The starting design was a 94-residue minibinder directed against a SiaC family regulatory phosphoprotein domain-containing protein from the Bacteroidota/Chlorobiota group. Nothing reported here was measured, and all structures and outcomes are computed predictions.

The target sequence was: MEDLIIRGEKKTYFTPDVNFSASTGICTISGESYQEETFEFFNRLIAWLEEYIVKIRKPIEMNYKLTYFNTSSARAIQEMVIMLKKYKDQGGNVTINWYYVDEEDSTYEEAEDMQAQVGIRFNMIKMEGND

The starting binder sequence was: GVYFTIGGIRFRRIRIRVPAEVAEEVLREIEKNKELEVLARGEKFKLLKLKDDIVLLKIEDAGNGKAYIELVKPDESAERAEEIFFELLRRLRQ

A model of the two together, with the target as the first chain:
């Protein structure tokens, strides 16, 4: 299967940058996510991960490097995390890295809520350059 | 958490640390969008109406020239208020 590489848009709305590697299982979503067609965008990522799990079944390292995301993006990300939890429960090797700037930001709080709601732990990684 | 309930309605909090001037500008500029009606205002907050939804925009001091700008909206609605908030925030963080 091929890598999933999407360059984010930064116009009227913002979509994140995506780099999912089929050869390494290292998957990164970065930037900002605020868009009208949130589930259309994220369903492409989910479909790629489903194919990886079925065809390759190797470790997945998911890296969330998002500075902002709207409510619908948060819901779509939670669906991704639910899918990764399911893979882990079935014996898959899953690592989730959640990058944050400030513990008081809602992106940090979203990650805490997702961990509790889904029942999977993240590596919480503070980004350089602010504070 | 980002969720809380008031009067049986679930709300979601979106909270971002920015330069204090940016937070104040966002608060000042939000009402320029004619889709939003100001119901109440103070030095550090505005209560806004979007159609049938009520949203709150507020600022809290974060020290070191920074502030938290926070949008509180109903969890299941008022997506347009979120769009306006993020559009302003991006424009004003230059």
């Amino acid at each position: 299967m091929e890598d999933l590489i999407i360059r984010g848009e930064k116009k009227t709305y913002f979509t994140p940058d995506v780099n999912f590697s089929a050869s390494t299982g290292i998957c990164t979503i970065s930037g900002e996510s605020y868009q009208e067609e949130t589930f259309e965008f994220f369903n492409r990522l989910i479909a790629w991960l489903e194919e990886y799990i079925v065809k390759i079944r190797k470790p997945i390292e998911m890296n969330y490097k998002l500075t902002y995301f709207n409510t619908s993006s948060a819901r779509a990300i939670q669906e991704m995390v639910i899918m990764l939890k399911k893979y882990k429960d079935q014996g898959g090797n899953v690592t989730i890295n959640w990058y944050y700037v400030d513990e008081e930001d809602s992106t940090y709080e979203e990650a805490e809520d997702m961990q509790a709601q889904v029942g999977i732990r993240f590596n919480m990684i503070k980004m350089e350059g602010n504070d | 958490g980002v969720y809380f309930t008031i009067g049986g309605i679930r709300f979601r909090r979106i909270r971002i640390r920015v330069p204090a001037e940016v937070a104040e500008e966002v608060l000042r500029e939000i009402e320029k969008n004619k889709e939003l009606e100001v119901l109440a205002r103070g030095e550090k907050f505005k209560l806004l109406k979007l159609k049938d939804d009520i949203v709150l925009l507020k600022i809290e001091d974060a020290g070191n020239g920074k502030a938290y700008i926070e949008l509180v909206k109903p969890d299941e609605s008022a997506e347009r208020a979120e769009e306006i908030f993020f559009e302003l925030l991006r424009r004003l963080r230059q």

The binder met the target mainly through its second strand and second helix. Along the strand, R12, R13, R15 and R17 formed salt bridges with the target's E110, E109, E104 and D102/D131, respectively. On the helix, E82 hydrogen-bonded to the target's T71, while F86 lay against the target's Y34, Y68, F69 and N70. At the binder's N-terminus, V2 rested on the target helix carrying E109, E110 and D113.

The first step combined R12V, E87K and L89R, which in terms of predicted binding was a large step backward, with no reliable pose. In the binder, R12 had bonded to the target's T71 and E110, L89 had packed against target Y68, and E87 had only grazed target T12. Valine can make neither side-chain bond of the arginine, a plausible cost, but the three effects could not be separated.

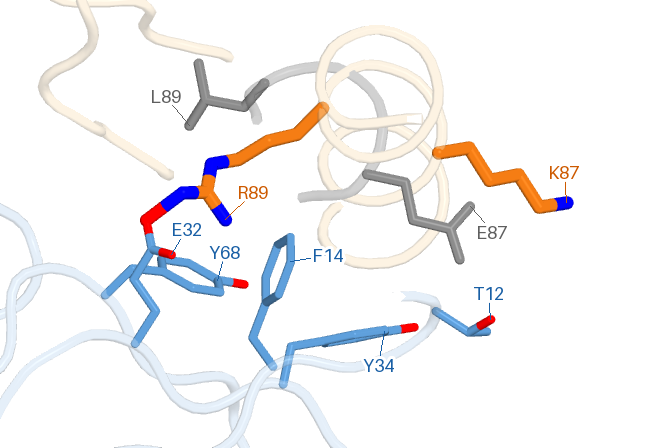
L89R and E87K near the target's T12, Y34 and Y68, with old side chains in gray, new ones in orange and target residues in blue. Only one of the repeated predictions is pictured each time, with dashes for its possible hydrogen bonds; the description keeps to bonds found in a majority of the models.

E76K with F86Y was predicted to be about equivalent to the running best, still the starting design. Lysine in the binder's loop gave up the salt bridge to target R75. Tyrosine on the helix kept the packing on target Y34 and Y68 but not on F69 and N70, and binder L89 left target Y68. The contacts did not explain why these losses cost so little, and neither substitution was kept.

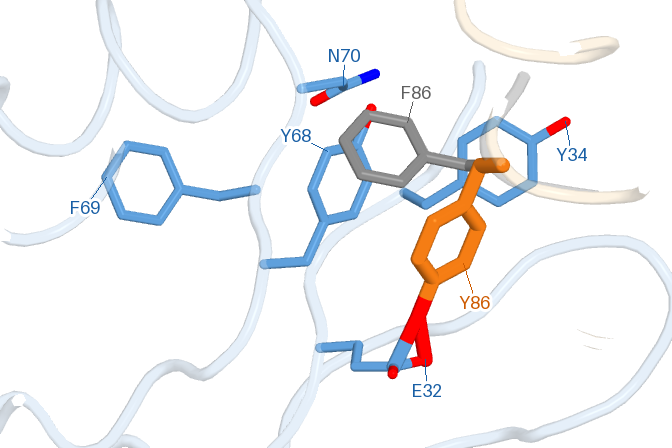
F86Y with the target's Y34, Y68, F69 and N70.

The computed consequence of F86A and R93D for complex formation was a large loss. No dependable pose emerged. Alanine removed the ring that had lain among the target's aromatic residues, and aspartate replaced a long arginine that had packed on and hydrogen-bonded to target Y68. Either change could have loosened the second helix.

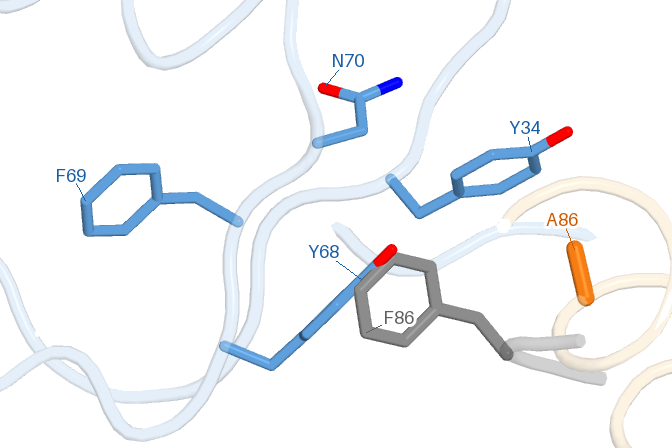
F86A with the target's Y34, Y68, F69 and N70.

In silico, the affinity of the V2K variant declined relative to the running best, and its placement was uncertain. The valine had packed on the target's S106, E109 and E110, with its backbone bonded to D113. Although lysine might seem to suit such acidic neighbours, this close-fitting position may have lacked room for a long, charged side chain.

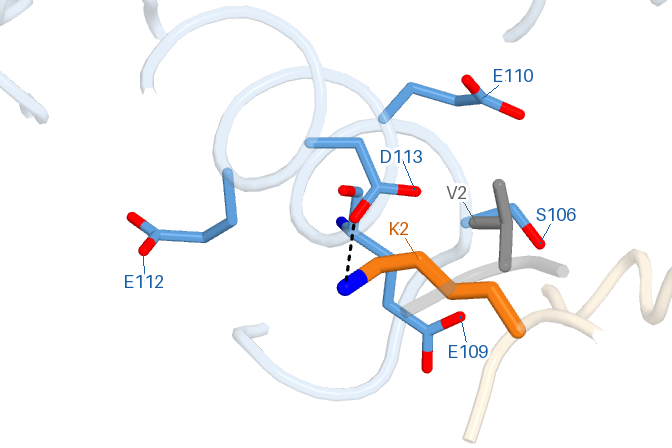
V2K beside the target's S106, E109, E110 and D113.

E82Q alone brought a steep decline in predicted affinity and left no trustworthy pose. The binder's glutamate had packed on target N70 and T71 and hydrogen-bonded to both the backbone and side chain of T71. Glutamine is nearly the same size but neutral, which suggested that the charged carboxylate, a stronger hydrogen-bond acceptor, mattered here.

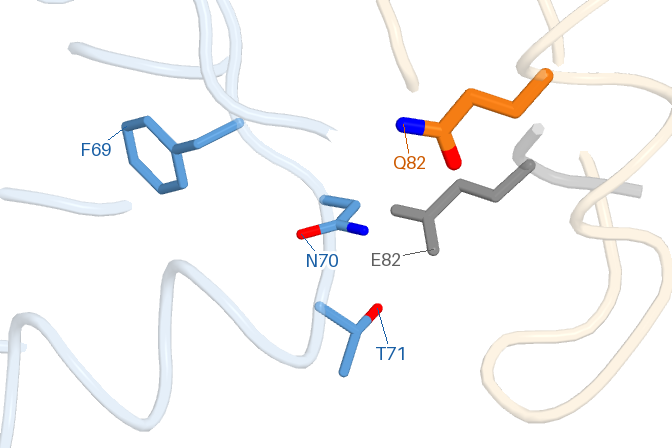
E82Q with the target's F69, N70 and T71.

For modelled binding, R17M with E82L was also a major setback, and the complex could not be placed with confidence. Methionine could not reproduce the salt bridges from binder R17 to target D102 and D131, nor could leucine accept hydrogen bonds from target T71. Polar anchors on both strand and helix were removed together, so their shares of the loss were unknown.

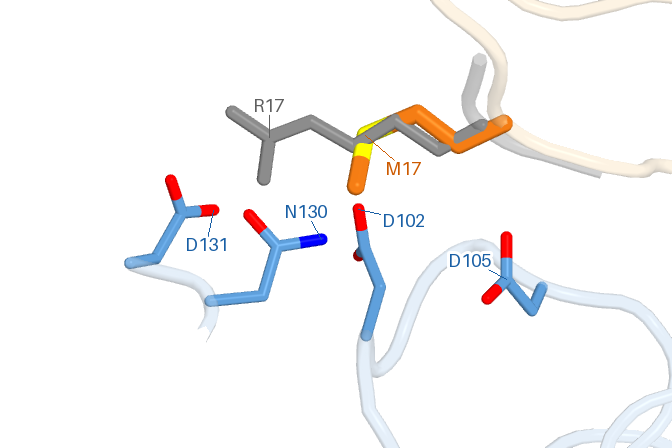
R17M, with the variant laid onto the earlier design's pose, near the target's D102, D105 and D131.

G1S with L56F was predicted to bind more strongly than the running best. The N-terminal glycine had only brushed the target's E109 and D113, whereas serine hydrogen-bonded to D113. Position 56, on the binder's fifth strand, had no stable target contact with either side chain. Binder L89 lost its packing on target Y68, and binder R93 its hydrogen bond to that residue. The serine bond was the visible gain, though an indirect effect of F56 remained possible, and both substitutions were carried forward.

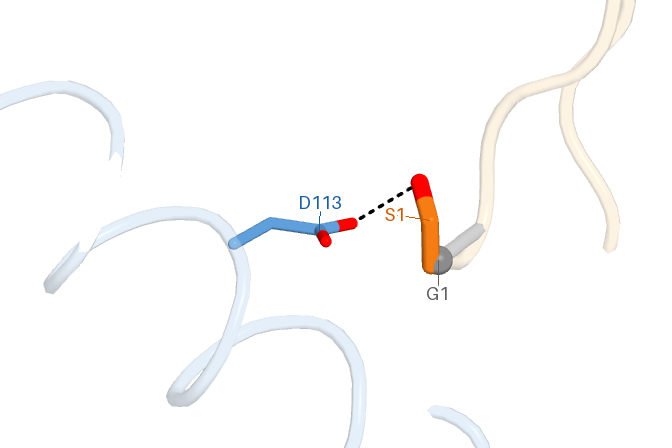
G1S beside the target's D113.

I16L meant a predicted loss for complex formation. Both isomers packed on the target's Y68 from the second strand, and binder R13 even gained a backbone hydrogen bond to target S106. The contacts therefore did not account for the decline, although β-branched isoleucine generally suits a strand better than leucine does.

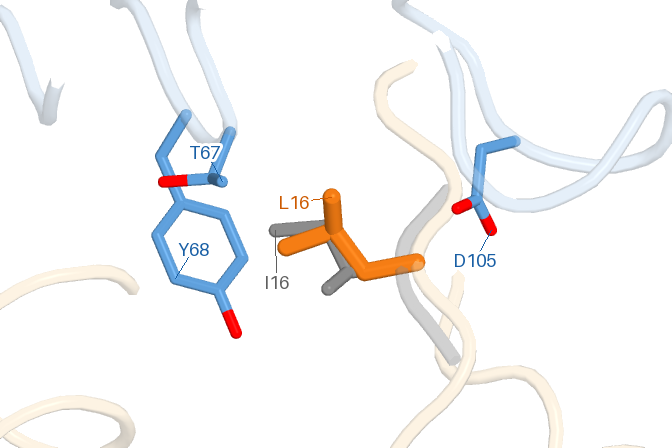
I16L with the target's T67, Y68 and D105.

The computed affinity of the D75E variant was on par with the running best. This binder loop residue kept its backbone hydrogen bond to the target's R75, but the longer side chain did not form the salt bridge that aspartate had made. The loss carried no evident cost, and aspartate was retained.

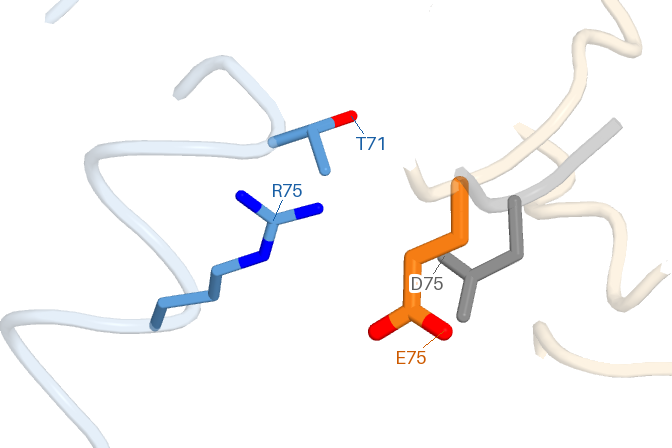
D75E with the target's T71 and R75.

G65N produced no departure from the running best in predicted affinity. Neither glycine nor asparagine made lasting contact with the target from this binder loop, consistent with a position outside the interface. The substitution was not adopted.

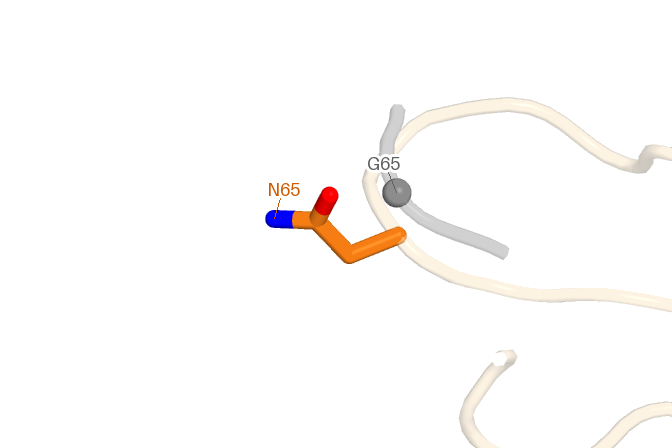
G65N, with no target residue close enough to be drawn.

In terms of expected binding, K73I was a step backward. The lysine, on the binder's sixth strand, had made only marginal contact with target T71, and isoleucine made no steady contact. Nearby, binder D75 lost its backbone hydrogen bond to target R75, so the substitution may have acted indirectly by unsettling the adjoining loop.

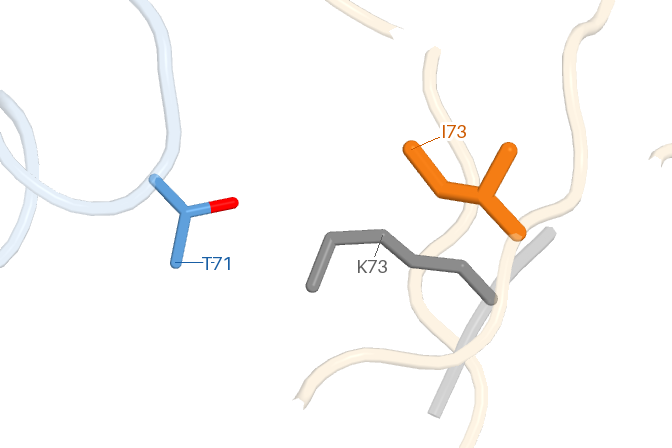
K73I near the target's T71.

Against the running best, the combination of V2A, E83F and R90H was predicted to be far stronger. Alanine gave up packing on target S106 but kept the contacts with E109, E110 and D113. Next to it, binder Y3 now packed on and hydrogen-bonded to target E110, and binder R12 gained a hydrogen bond to the backbone of target F69. On the helix, F83 lost the backbone hydrogen bond that E83 had made to target Y34 but packed more broadly, on Y13, Y34 and E36. H90 touched target Y34 as well as the F14 that arginine had reached.

A smaller residue at position 2 may have let the N-terminus settle, while the new rings probably suited the target's aromatic surface. No variant isolated these contributions, and all three substitutions were carried forward.

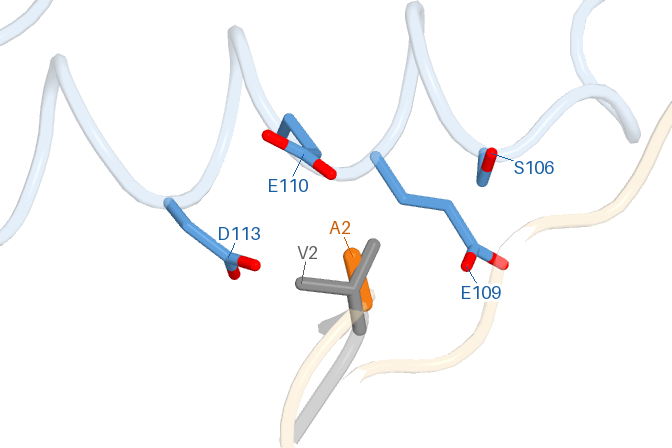
V2A with the target's S106, E109, E110 and D113.

Pairing E82Q with E87G resulted in a predicted loss for the complex. This time Q82 held its hydrogen bonds to target T71, though it no longer packed on that residue. G87 lost a faint contact with target T12, and binder E79 gained hydrogen bonds to target N70 and S72. The result again fitted a preference for glutamate at position 82, but glycine could also have destabilised the helix.

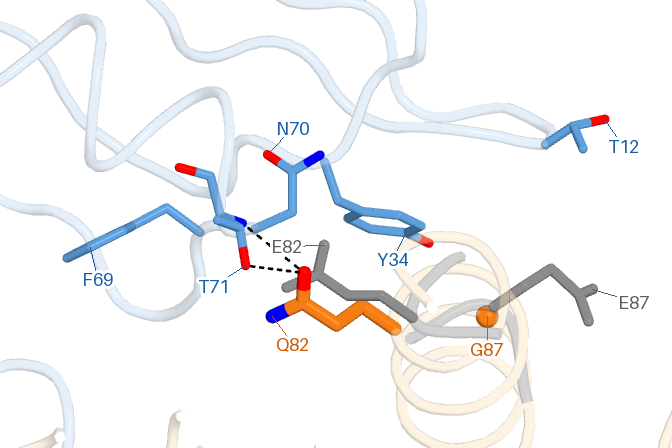
E82Q and E87G near the target's Y34, N70 and T71.

In silico, affinity fell sharply with R17H and E82T, and the pose shifted. Histidine packed on target V101 and D102 and kept the backbone bond to D105, but the salt bridges to D102 and D131 disappeared. Threonine packed on target Y34 and no longer reached T71. Binder S1 and A2 both lost their bonds to target D113. New contacts from binder A2, Y3 and R12 evidently did not compensate.

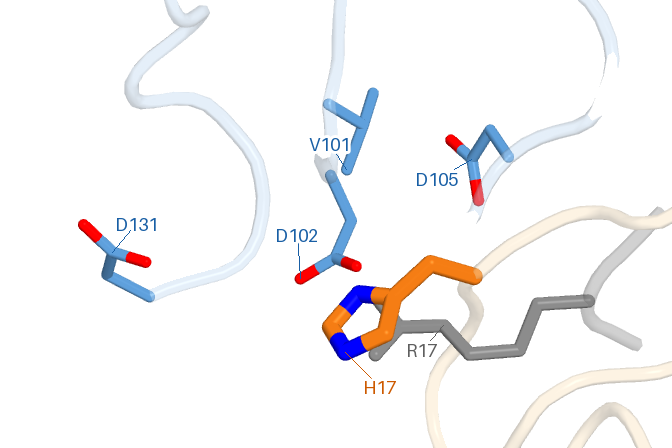
R17H with the target's V101, D102, D105 and D131.

D75E, tried again on the current running best, improved the predicted affinity and was carried forward. Here the glutamate kept the salt bridge to target R75 and lost the backbone hydrogen bond, the reverse of its earlier behaviour. Binder E79 also bonded to the backbone of target S72, and binder L89 returned to target Y68. The value of the longer side chain thus appeared to depend on the rest of the design.

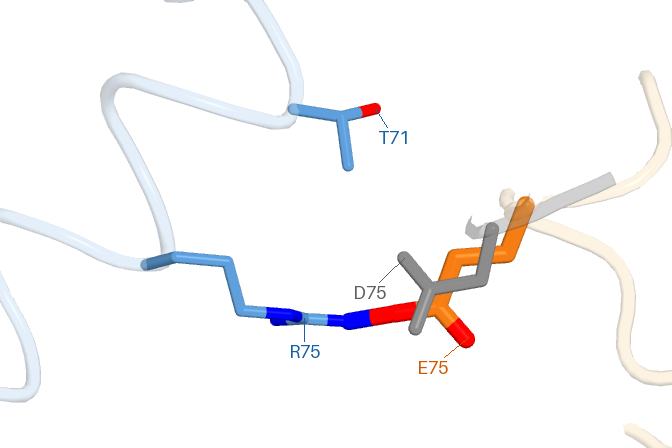
D75E with the target's T71 and R75.

For predicted binding, I16L with K34P was neither a gain nor a loss. Leucine again packed on target Y68, while binder L89 lost that contact. Position 34, in a binder loop, had no steady target contact as lysine or proline. Either the proline or the intervening substitutions might have offset the earlier cost of leucine, and the pair was not kept.

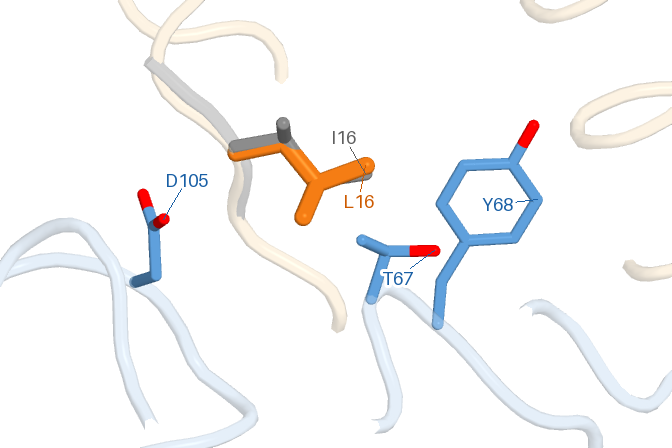
I16L with the target's T67, Y68 and D105.

F83D with F86L was computed to bind more weakly than the running best. F83 had been packing on the target's Y34, Q35 and E36, whereas aspartate kept only Y34 and added a hydrogen bond to N70. L86 retained target Y34, Y68 and F69 but lost N70, and binder H90 gained a hydrogen bond to target E32. The new polar contacts apparently could not replace the broad packing of the rings.

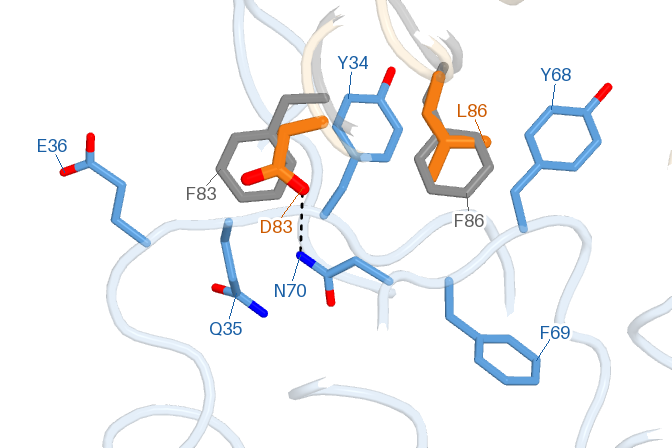
F86L and F83D with the target's Y34, Q35, E36, Y68, F69 and N70.

The best design overall carried G1S, V2A, L56F, D75E, E83F and R90H. It had a confidently modelled interface and was predicted to bind far better than the starting design.

Its sequence was: SAYFTIGGIRFRRIRIRVPAEVAEEVLREIEKNKELEVLARGEKFKLLKLKDDIVFLKIEDAGNGKAYIELVKPEESAERAEFIFFELLHRLRQ

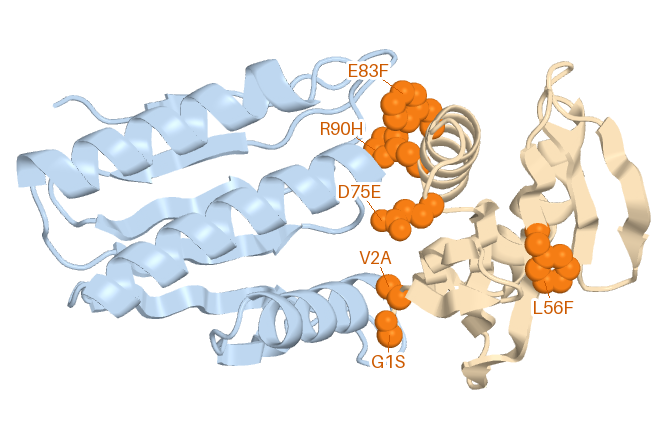
The final complex, with the target in pale blue, the binder in pale orange and side chains that differ from the start as orange spheres.

Taken together, the predictions favored a binder that met the target's acidic surface with arginines on the second strand, notably R12 against E110 and R17 against D102 and D131, although these were only replaced alongside other changes. Glutamate at binder position 82, bonded to target T71, was a well-supported requirement, since every variant lacking it fared worse. The target's surface around F14, Y34 and Y68 was best matched by rings at binder positions 83, 86 and 90, with isoleucine the safer choice at 16.

At the edges, the predictions favored small residues at binder positions 1 and 2 beside target D113, lysine over isoleucine at 73, and, in the final context, glutamate at 75 facing target R75. They argued against lysine at position 2, against neutralising E82, and against combinations that removed the strand arginines or replaced the helix's aromatic rings with smaller side chains.